The site posed a mixed chemical problem: one binder had to cover the hydrophobic side chains of a helix while also accommodating charged residues and the exposed backbone of nearby loops. The target was a putative antitoxin with a helix-turn-helix domain, from a Methanophagales archaeon.

Target sequence: MIFIMAAKNIDIIEMQIDALVKAGYYHSISDITKSAFRVLLESKSDLKVASAVELYKMGKISLSRGAEIAGVSLEEFKEVLADKGVVRTLSPSPDIDDNVAMILEGTD

Starting minibinder, 88 residues: DEDVEDEIEDIFERYGEPDEDNVEEVFLKILKEGVYAFARRGYYTEDDEDYIIEEVEEKLEEMEPEQIRRRLRKLRRFFRFLYRRMRR

Co-folded model of the target and the binder:
Amino acid sequence: MIFIMAAKNIDIIEMQIDALVKAGYYHSISDITKSAFRVLLESKSDLKVASAVELYKMGKISLSRGAEIAGVSLEEFKEVLADKGVVRTLSPSPDIDDNVAMILEGTD
Amino acid sequence: DEDVEDEIEDIFERYGEPDEDNVEEVFLKILKEGVYAFARRGYYTEDDEDYIIEEVEEKLEEMEPEQIRRRLRKLRRFFRFLYRRMRR
């Protein structure tokens, strides 16, 4: 009985979500969930930064992408990573050094 | 996948002509944005992108502004090379 009452109090938000989707305000539960999460991230900048740091640690995003997601400059993002002790070992493609050489030396 | 060549030209136009005081900064900004443009189209992995930027940044710190300016004038050729390879 007590668990059912607690579940019903929590379920009211789920009922509201279902009603909004059914009424056509959103295409799906996934769509309204993403919209709600976007609002959460925009109101809590520390969560934007934290999620970017975790994605970077997983190797799922570059430094530039991480800074963009976090809403900070690249240098600020690098500072955040340094403060948190985050280090990644890079595994570039075999011929990337040729690209670096082209950038730095070029053909004159 | 909109035309990456147009995006590269917009990047170069945005930063204009650098002076001795900011040529390194301008070079790196153009490089970062240009490499990212190719990376988000699948040409580079995330590690490729970060490796290129880190290696170039380290080397530019050792160069005189005039050396960097010469490389900047040729950076467009590098992106054109990438464009040709990506289209193959």
């Amino acid at each position: 009985m007590i668990f059912i009452m607690a579940a019903k109090n929590i379920d009211i938000i789920e009922m509201q979500i279902d009603a909004l989707v059914k009424a056509g305000y959103y295409h799906s539960i996934s769509d309204i969930t993403k919209s709600a999460f976007r609002v959460l991230l925009e109101s809590k900048s520390d969560l934007k930064v934290a999620s970017a740091v975790e994605l970077y640690k997983m190797g799922k995003i570059s430094l530039s992408r991480g800074a963009e997601i976090a809403g900070v400059s690249l240098e600020e993002f690098k500072e955040v990573l340094a403060d948190k002790g985050v280090v990644r070992t890079l595994s570039p493609s075999p011929d990337i050094d040729d690209n670096v050489a082209m950038i730095l030396e070029g053909t004159d | 996948d909109e035309d990456v060549e147009d995006e590269i030209e917009d990047i170069f136009e945005r930063y204009g002509e650098p002076d001795e005081d900011n040529v390194e900064e301008v070079f790196l900004k153009i490089l970062k944005e240009g490499v990212y443009a190719f990376a988000r189209r699948g040409y580079y992995t995330e590690d490729d992108e970060d490796y290129i930027i880190e290696e170039v940044e380290e080397k530019l710190e050792e160069m005189e502004p005039e050396q960097i300016r010469r490389r900047l004038r040729k950076l467009r050729r590098f992106f054109r090379f990438l464009y040709r390879r990506m289209r193959r």

All structures and binding changes described here were computed, and none was measured at the bench. Each mutant was built on and compared with the reference, meaning the best design so far, initially the starting sequence.

The first mutant combined E49D and F81E. Binder E49, in helix 3, had hydrogen-bonded to target S62, and F81, in helix 4, had rested against target M102. Predicted affinity came out far behind the reference, with no reliable binding mode. A shorter acid may have fallen short of the serine, and a charge probably suited methionine poorly, but the two effects could not be separated.

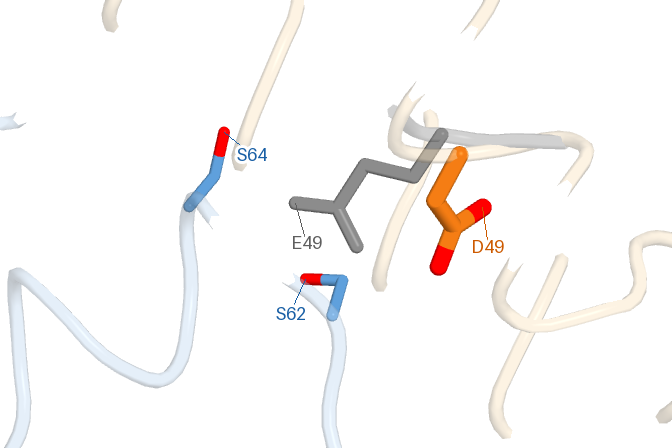
E49D near target S62 and S64, with the old side chain gray, the new one orange and target residues blue, as in all close-ups. The close-ups each come from a single predicted structure, whose polar contacts are dashed; the discussion ignores those that don't recur across predictions.

D47L and E49Q removed two acids from helix 3. D47 had formed a salt bridge with target R88, touched L90 and hydrogen-bonded to the S91 backbone, while E49 had bonded to target S62. Modelled binding was much worse, and the complex was left uncertain. Leucine could supply neither of the aspartate's polar interactions, a plausible part of the cost.

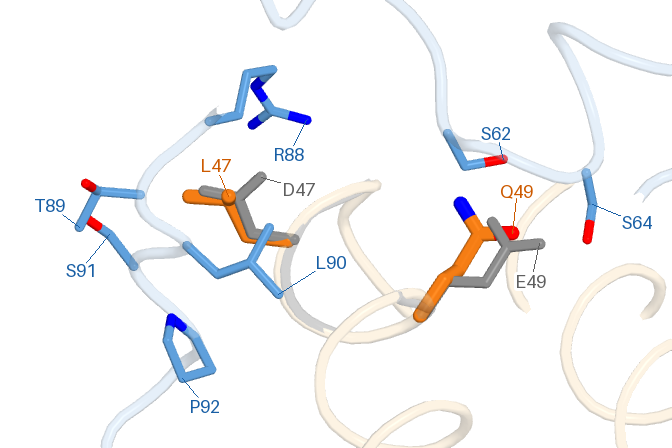
D47L and E49Q overlaid on the reference pose, near target S62, R88 and S91.

D48A was paired with F81W. D48, in helix 3, had hydrogen-bonded to both the side chain and backbone of target S93 and touched I96; F81 had covered target M102. The prediction was a loss in affinity. A48 still met I96 and W81 still met M102, but the S93 bonds were gone, as were those from binder D47 to target S91 and binder E49 to target S62. New packing farther along helix 3 apparently did not make up for the thinner polar network.

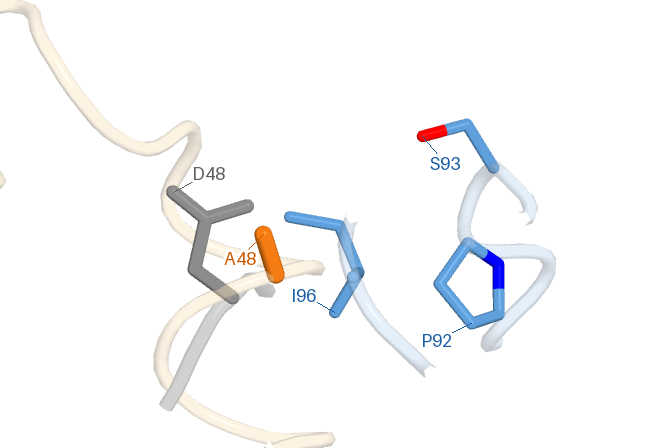
D48A beside target P92, S93 and I96.

Y44K and L82V changed a loop tyrosine that had leaned on target I96 and hydrogen-bonded to N99, and a helix 4 leucine that had only grazed that asparagine. With both in the sequence, expected affinity was far lower, and no dependable pose emerged. A flexible lysine was probably a poor substitute for a ring offering both a flat surface and a hydroxyl.

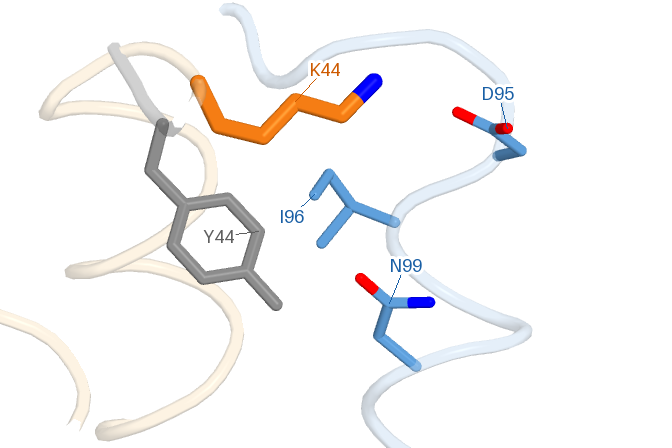
Y44K overlaid on the reference pose, near target D95, I96 and N99.

E46N came with K74Q. E46, early in helix 3, had lain against target K60, I61 and S62, while K74, in helix 4, had scarcely reached target T107. Predicted affinity rose, and this mutant became the reference, carrying both mutations forward. N46 hydrogen-bonded to the backbone of target G59, K60 and S62, and Q74 touched target G106, although binder L31 lost its packing against target I103. An amide can donate hydrogen bonds as well as accept them, which may have suited the exposed backbone better than a carboxylate did. Neither mutation was tested alone.

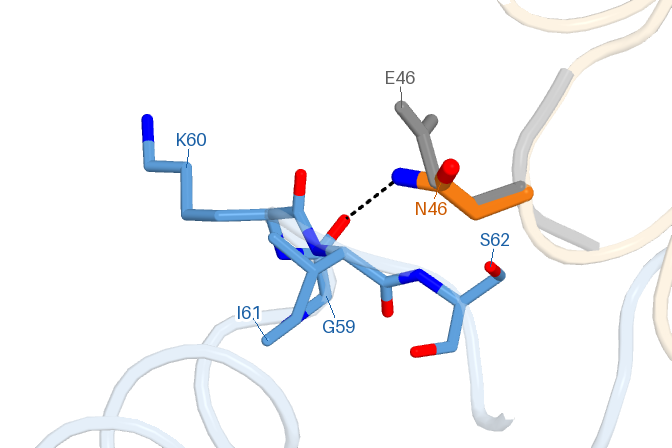
E46N beside target G59, K60, I61 and S62.

D48L and Q74K replaced the aspartate bonded to target S93 and the glutamine touching target G106. In the prediction, affinity came out far behind the reference, and the binder had no clear placement. Lysine at 74 had been compatible with the starting complex, so suspicion fell mainly on leucine, whose side chain could not hydrogen-bond to the serine.

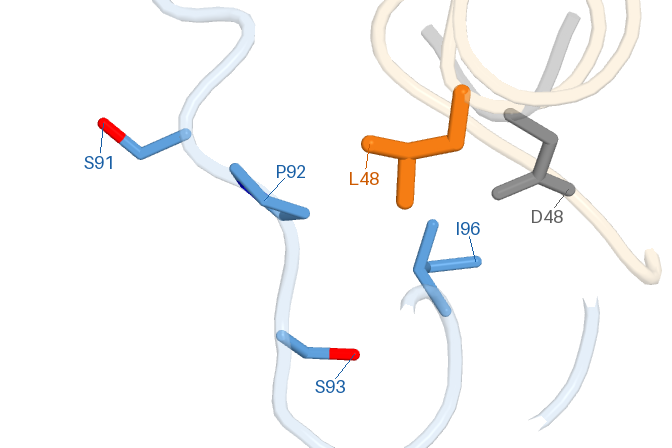
D48L beside target S91, P92, S93 and I96.

Y51S and E55R both lay in helix 3. Y51 had nestled among target L90, P92, I96, D97 and V100, hydrogen-bonding to D97, and E55 had touched target V100. Computed binding was much worse, with no trustworthy complex. Serine was probably too small to fill the ring's space or reach D97, though the arginine's share could not be read from this pair.

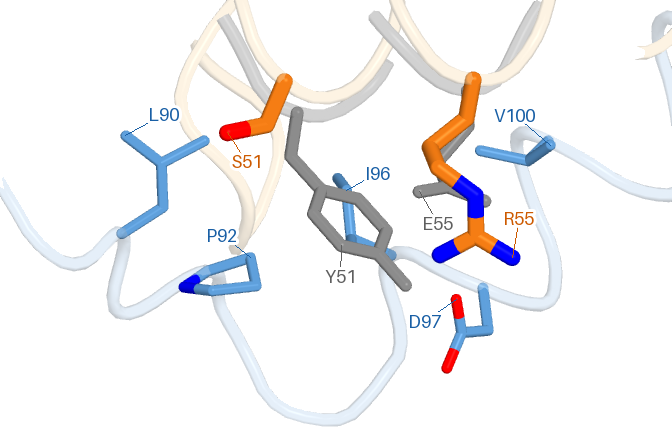
Y51S and E55R overlaid on the reference pose, near target P92, I96, D97 and V100.

D48Y and R71Y introduced two aromatic rings. D48 had held target S93, while R71, in helix 4, had lain against target L104 and bonded to its backbone. The result was a large predicted loss in affinity and an unresolved pose. Both sets of hydrogen bonds were at risk, and tyrosine may also have been too bulky beside the S93 loop.

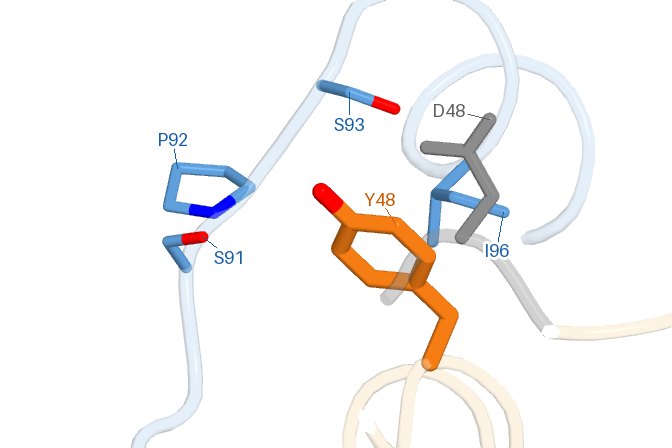
D48Y beside target S91, P92, S93 and I96.

D47N and E54D were conservative changes in helix 3. D47 had paired with target R88 and bonded to the S91 backbone, and E54 had formed a salt bridge with target K78. Once both were in place, predicted affinity was lower. N47 only brushed target T89, L90 and S91, whereas D54 bridged to both K78 and R88. Binder N46 also lost its bonds to target K60 and S62, and binder D50 left target L90. Engaging R88 from elsewhere apparently did not replace the grip of D47 on the loop.

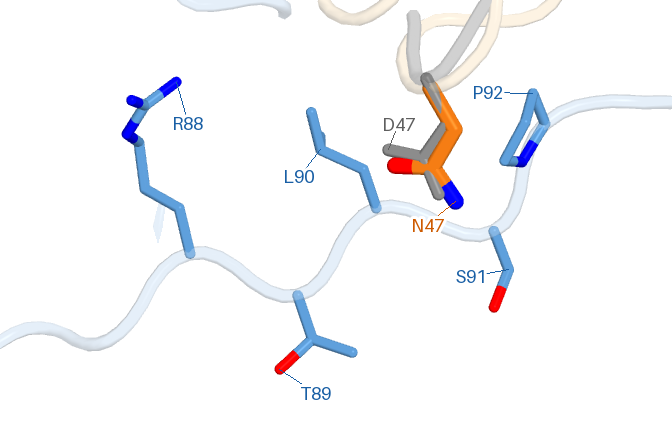
D47N beside the target loop from R88 to P92.

D47N was next combined with I52L. Besides the aspartate facing target R88, this altered a helix 3 isoleucine that had touched target I96. Modelled affinity fell sharply, and the binder could not be placed with confidence. The drop exceeded that of the previous mutant, suggesting either that side-chain shape at 52 mattered or that D54 had offered some compensation.

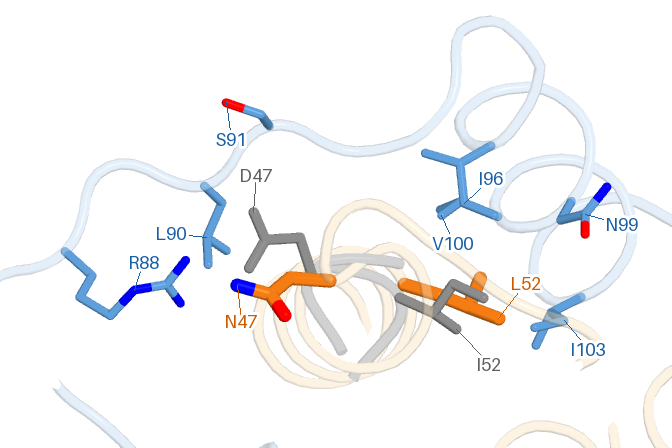
D47N and I52L overlaid on the reference pose, near target R88, S91, I96 and V100.

F27R and D48N changed a helix 2 phenylalanine resting on target I103 and the aspartate bonded to target S93. Predicted affinity came out far behind, without a credible pose. Arginine would have put charge beside a hydrophobic surface, and asparagine may have been a weaker partner for the serine. Either could have been responsible.

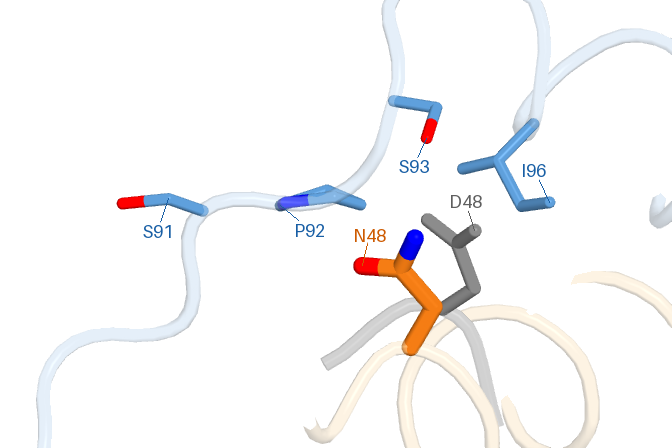
D48N overlaid on the reference pose, near target P92, S93 and I96.

D50N and Y51F altered neighbours in helix 3. D50 had touched target S62, L63 and L90 and bonded to the L63 backbone, while Y51 had offered its hydroxyl to target D97. Computed binding was much worse than for the reference. N50 kept the aspartate's contacts and F51 kept the ring's packing, but the D97 bond disappeared. Binder K32 also lost contact with target L74, and binder N46 lost its bond to target S62. These modest changes did not fully explain so large a drop; the missing hydroxyl, the missing charge or both may have mattered.

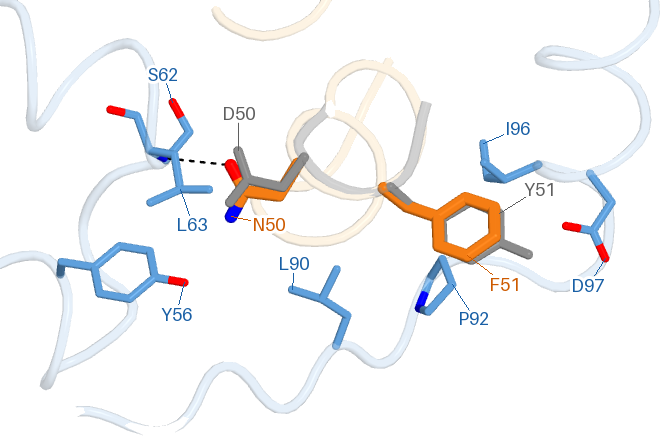
Y51F and D50N among target S62, L63, L90, P92, I96 and D97.

K32A was paired with L60I. K32, in helix 2, had lain against target L74, and L60, in helix 3, had hardly reached target L104. The prediction was a large gain in affinity, and both mutations passed into the new reference. A32 only skimmed target S64 and L74, while I60 settled against L104. Binder Y36 gained packing with target E68, and binder F27 lost its packing with target I103. Trimming the lysine may have let helix 2 sit more comfortably, and isoleucine may have fitted L104 better, but the credit could not be divided.

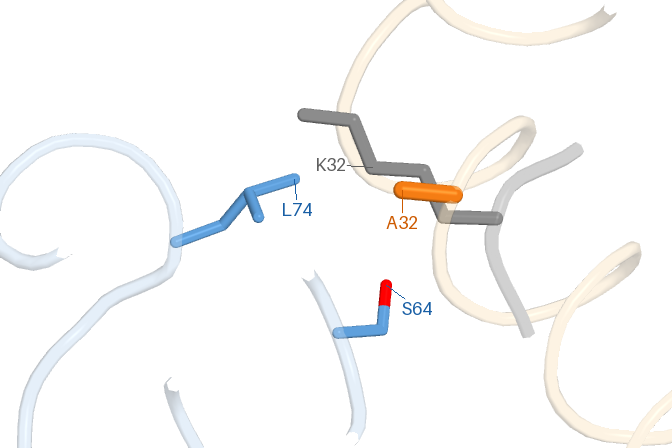
K32A beside target S64 and L74.

L31G and D47N replaced a helix 2 leucine in marginal contact with target I103 and the aspartate paired with target R88. With these in the sequence, expected affinity was far lower, and no reliable complex formed in the model. Every mutant carrying D47N had now fared worse, consistent with a need for the charge. Glycine may additionally have destabilized the helix.

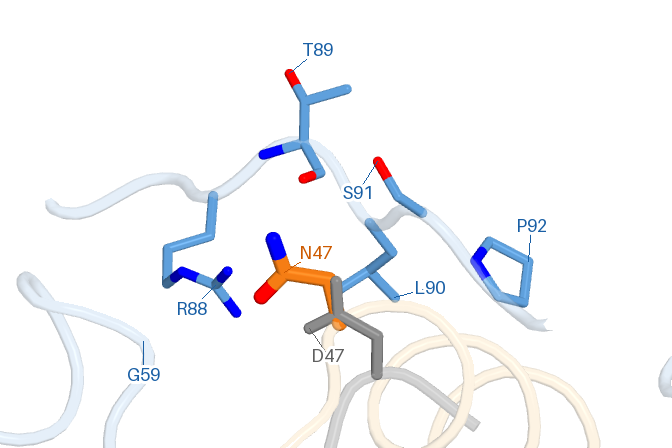
D47N overlaid on the reference pose, near target R88, L90 and S91.

E49P came with Y51H. In this reference E49 had hydrogen-bonded to target S62 and S64, and Y51 had sat among target P92, I96 and V100 while bonding to D97. Predicted affinity fell steeply, leaving the pose in doubt. Proline could not make the serine bonds and may have distorted helix 3, while histidine offered a smaller, more polar ring.

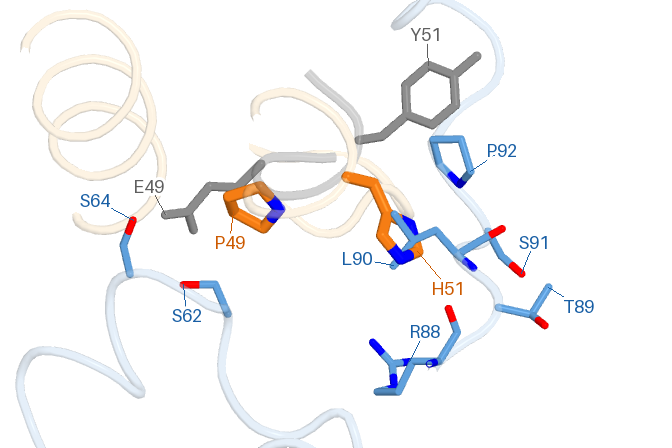
Y51H and E49P overlaid on the reference pose, near target S62, S64, L90 and P92.

E55R was combined with R71F. E55 had touched target V100, and R71 had met both the side chain and backbone of target L104. Predicted affinity came out about even, and the reference was retained. R55 still touched V100, and F71 lay against L104 without the backbone bond. Binder Q74 gained a bond to the backbone of target I103, while binder I60 lost its packing with L104. Both positions seemed tolerant when packing was preserved, although opposing effects could have cancelled. This also pointed to Y51S as the likelier cause of the earlier loss with E55R.

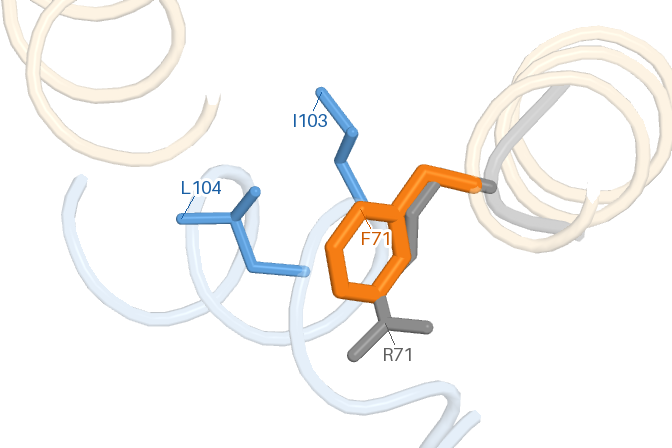
R71F beside target I103 and L104.

The best design overall carried K32A, E46N, L60I and K74Q. It was predicted to bind far better than the start, and its interface was modelled with confidence.

Final sequence: DEDVEDEIEDIFERYGEPDEDNVEEVFLKILAEGVYAFARRGYYTNDDEDYIIEEVEEKIEEMEPEQIRRRLRQLRRFFRFLYRRMRR

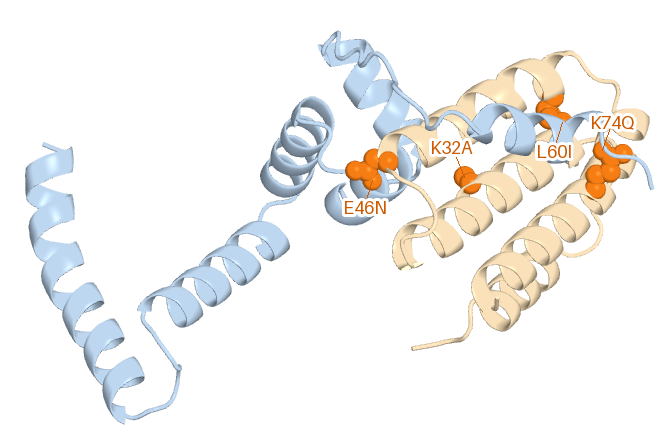
The whole final complex, with the target pale blue, the binder pale orange and the side chains that differ from the start as orange spheres.

The predictions favored a binder whose helix 3 began with a precise set of polar side chains: an amide at 46 for the backbone of target G59 and K60, aspartate at 47 for target R88 and S91, aspartate at 48 for target S93, glutamate at 49 for target S62 and S64, and aspartate at 50 for the backbone of target L63. They also favored keeping tyrosines that combined packing with a hydrogen bond, with binder Y51 reaching target D97 and binder Y44 reaching target N99. Binder Y36 did likewise at target E68 but was never varied.

Along the target's hydrophobic helix, from I96 to L104, the favored design supplied nonpolar cover from I52, V56, I60, L75, F78 and F81. It also had a small residue at 32 and a neutral amide at 74, while 55 and 71 appeared more permissive. Because mutations came in pairs, these individual preferences remained inferences. The changes to avoid, as the predictions had it, were neutralizing or reshaping the acids from 47 to 50, replacing either tested tyrosine, putting charge in place of hydrophobic rings, and introducing glycine or proline into the contacting helices.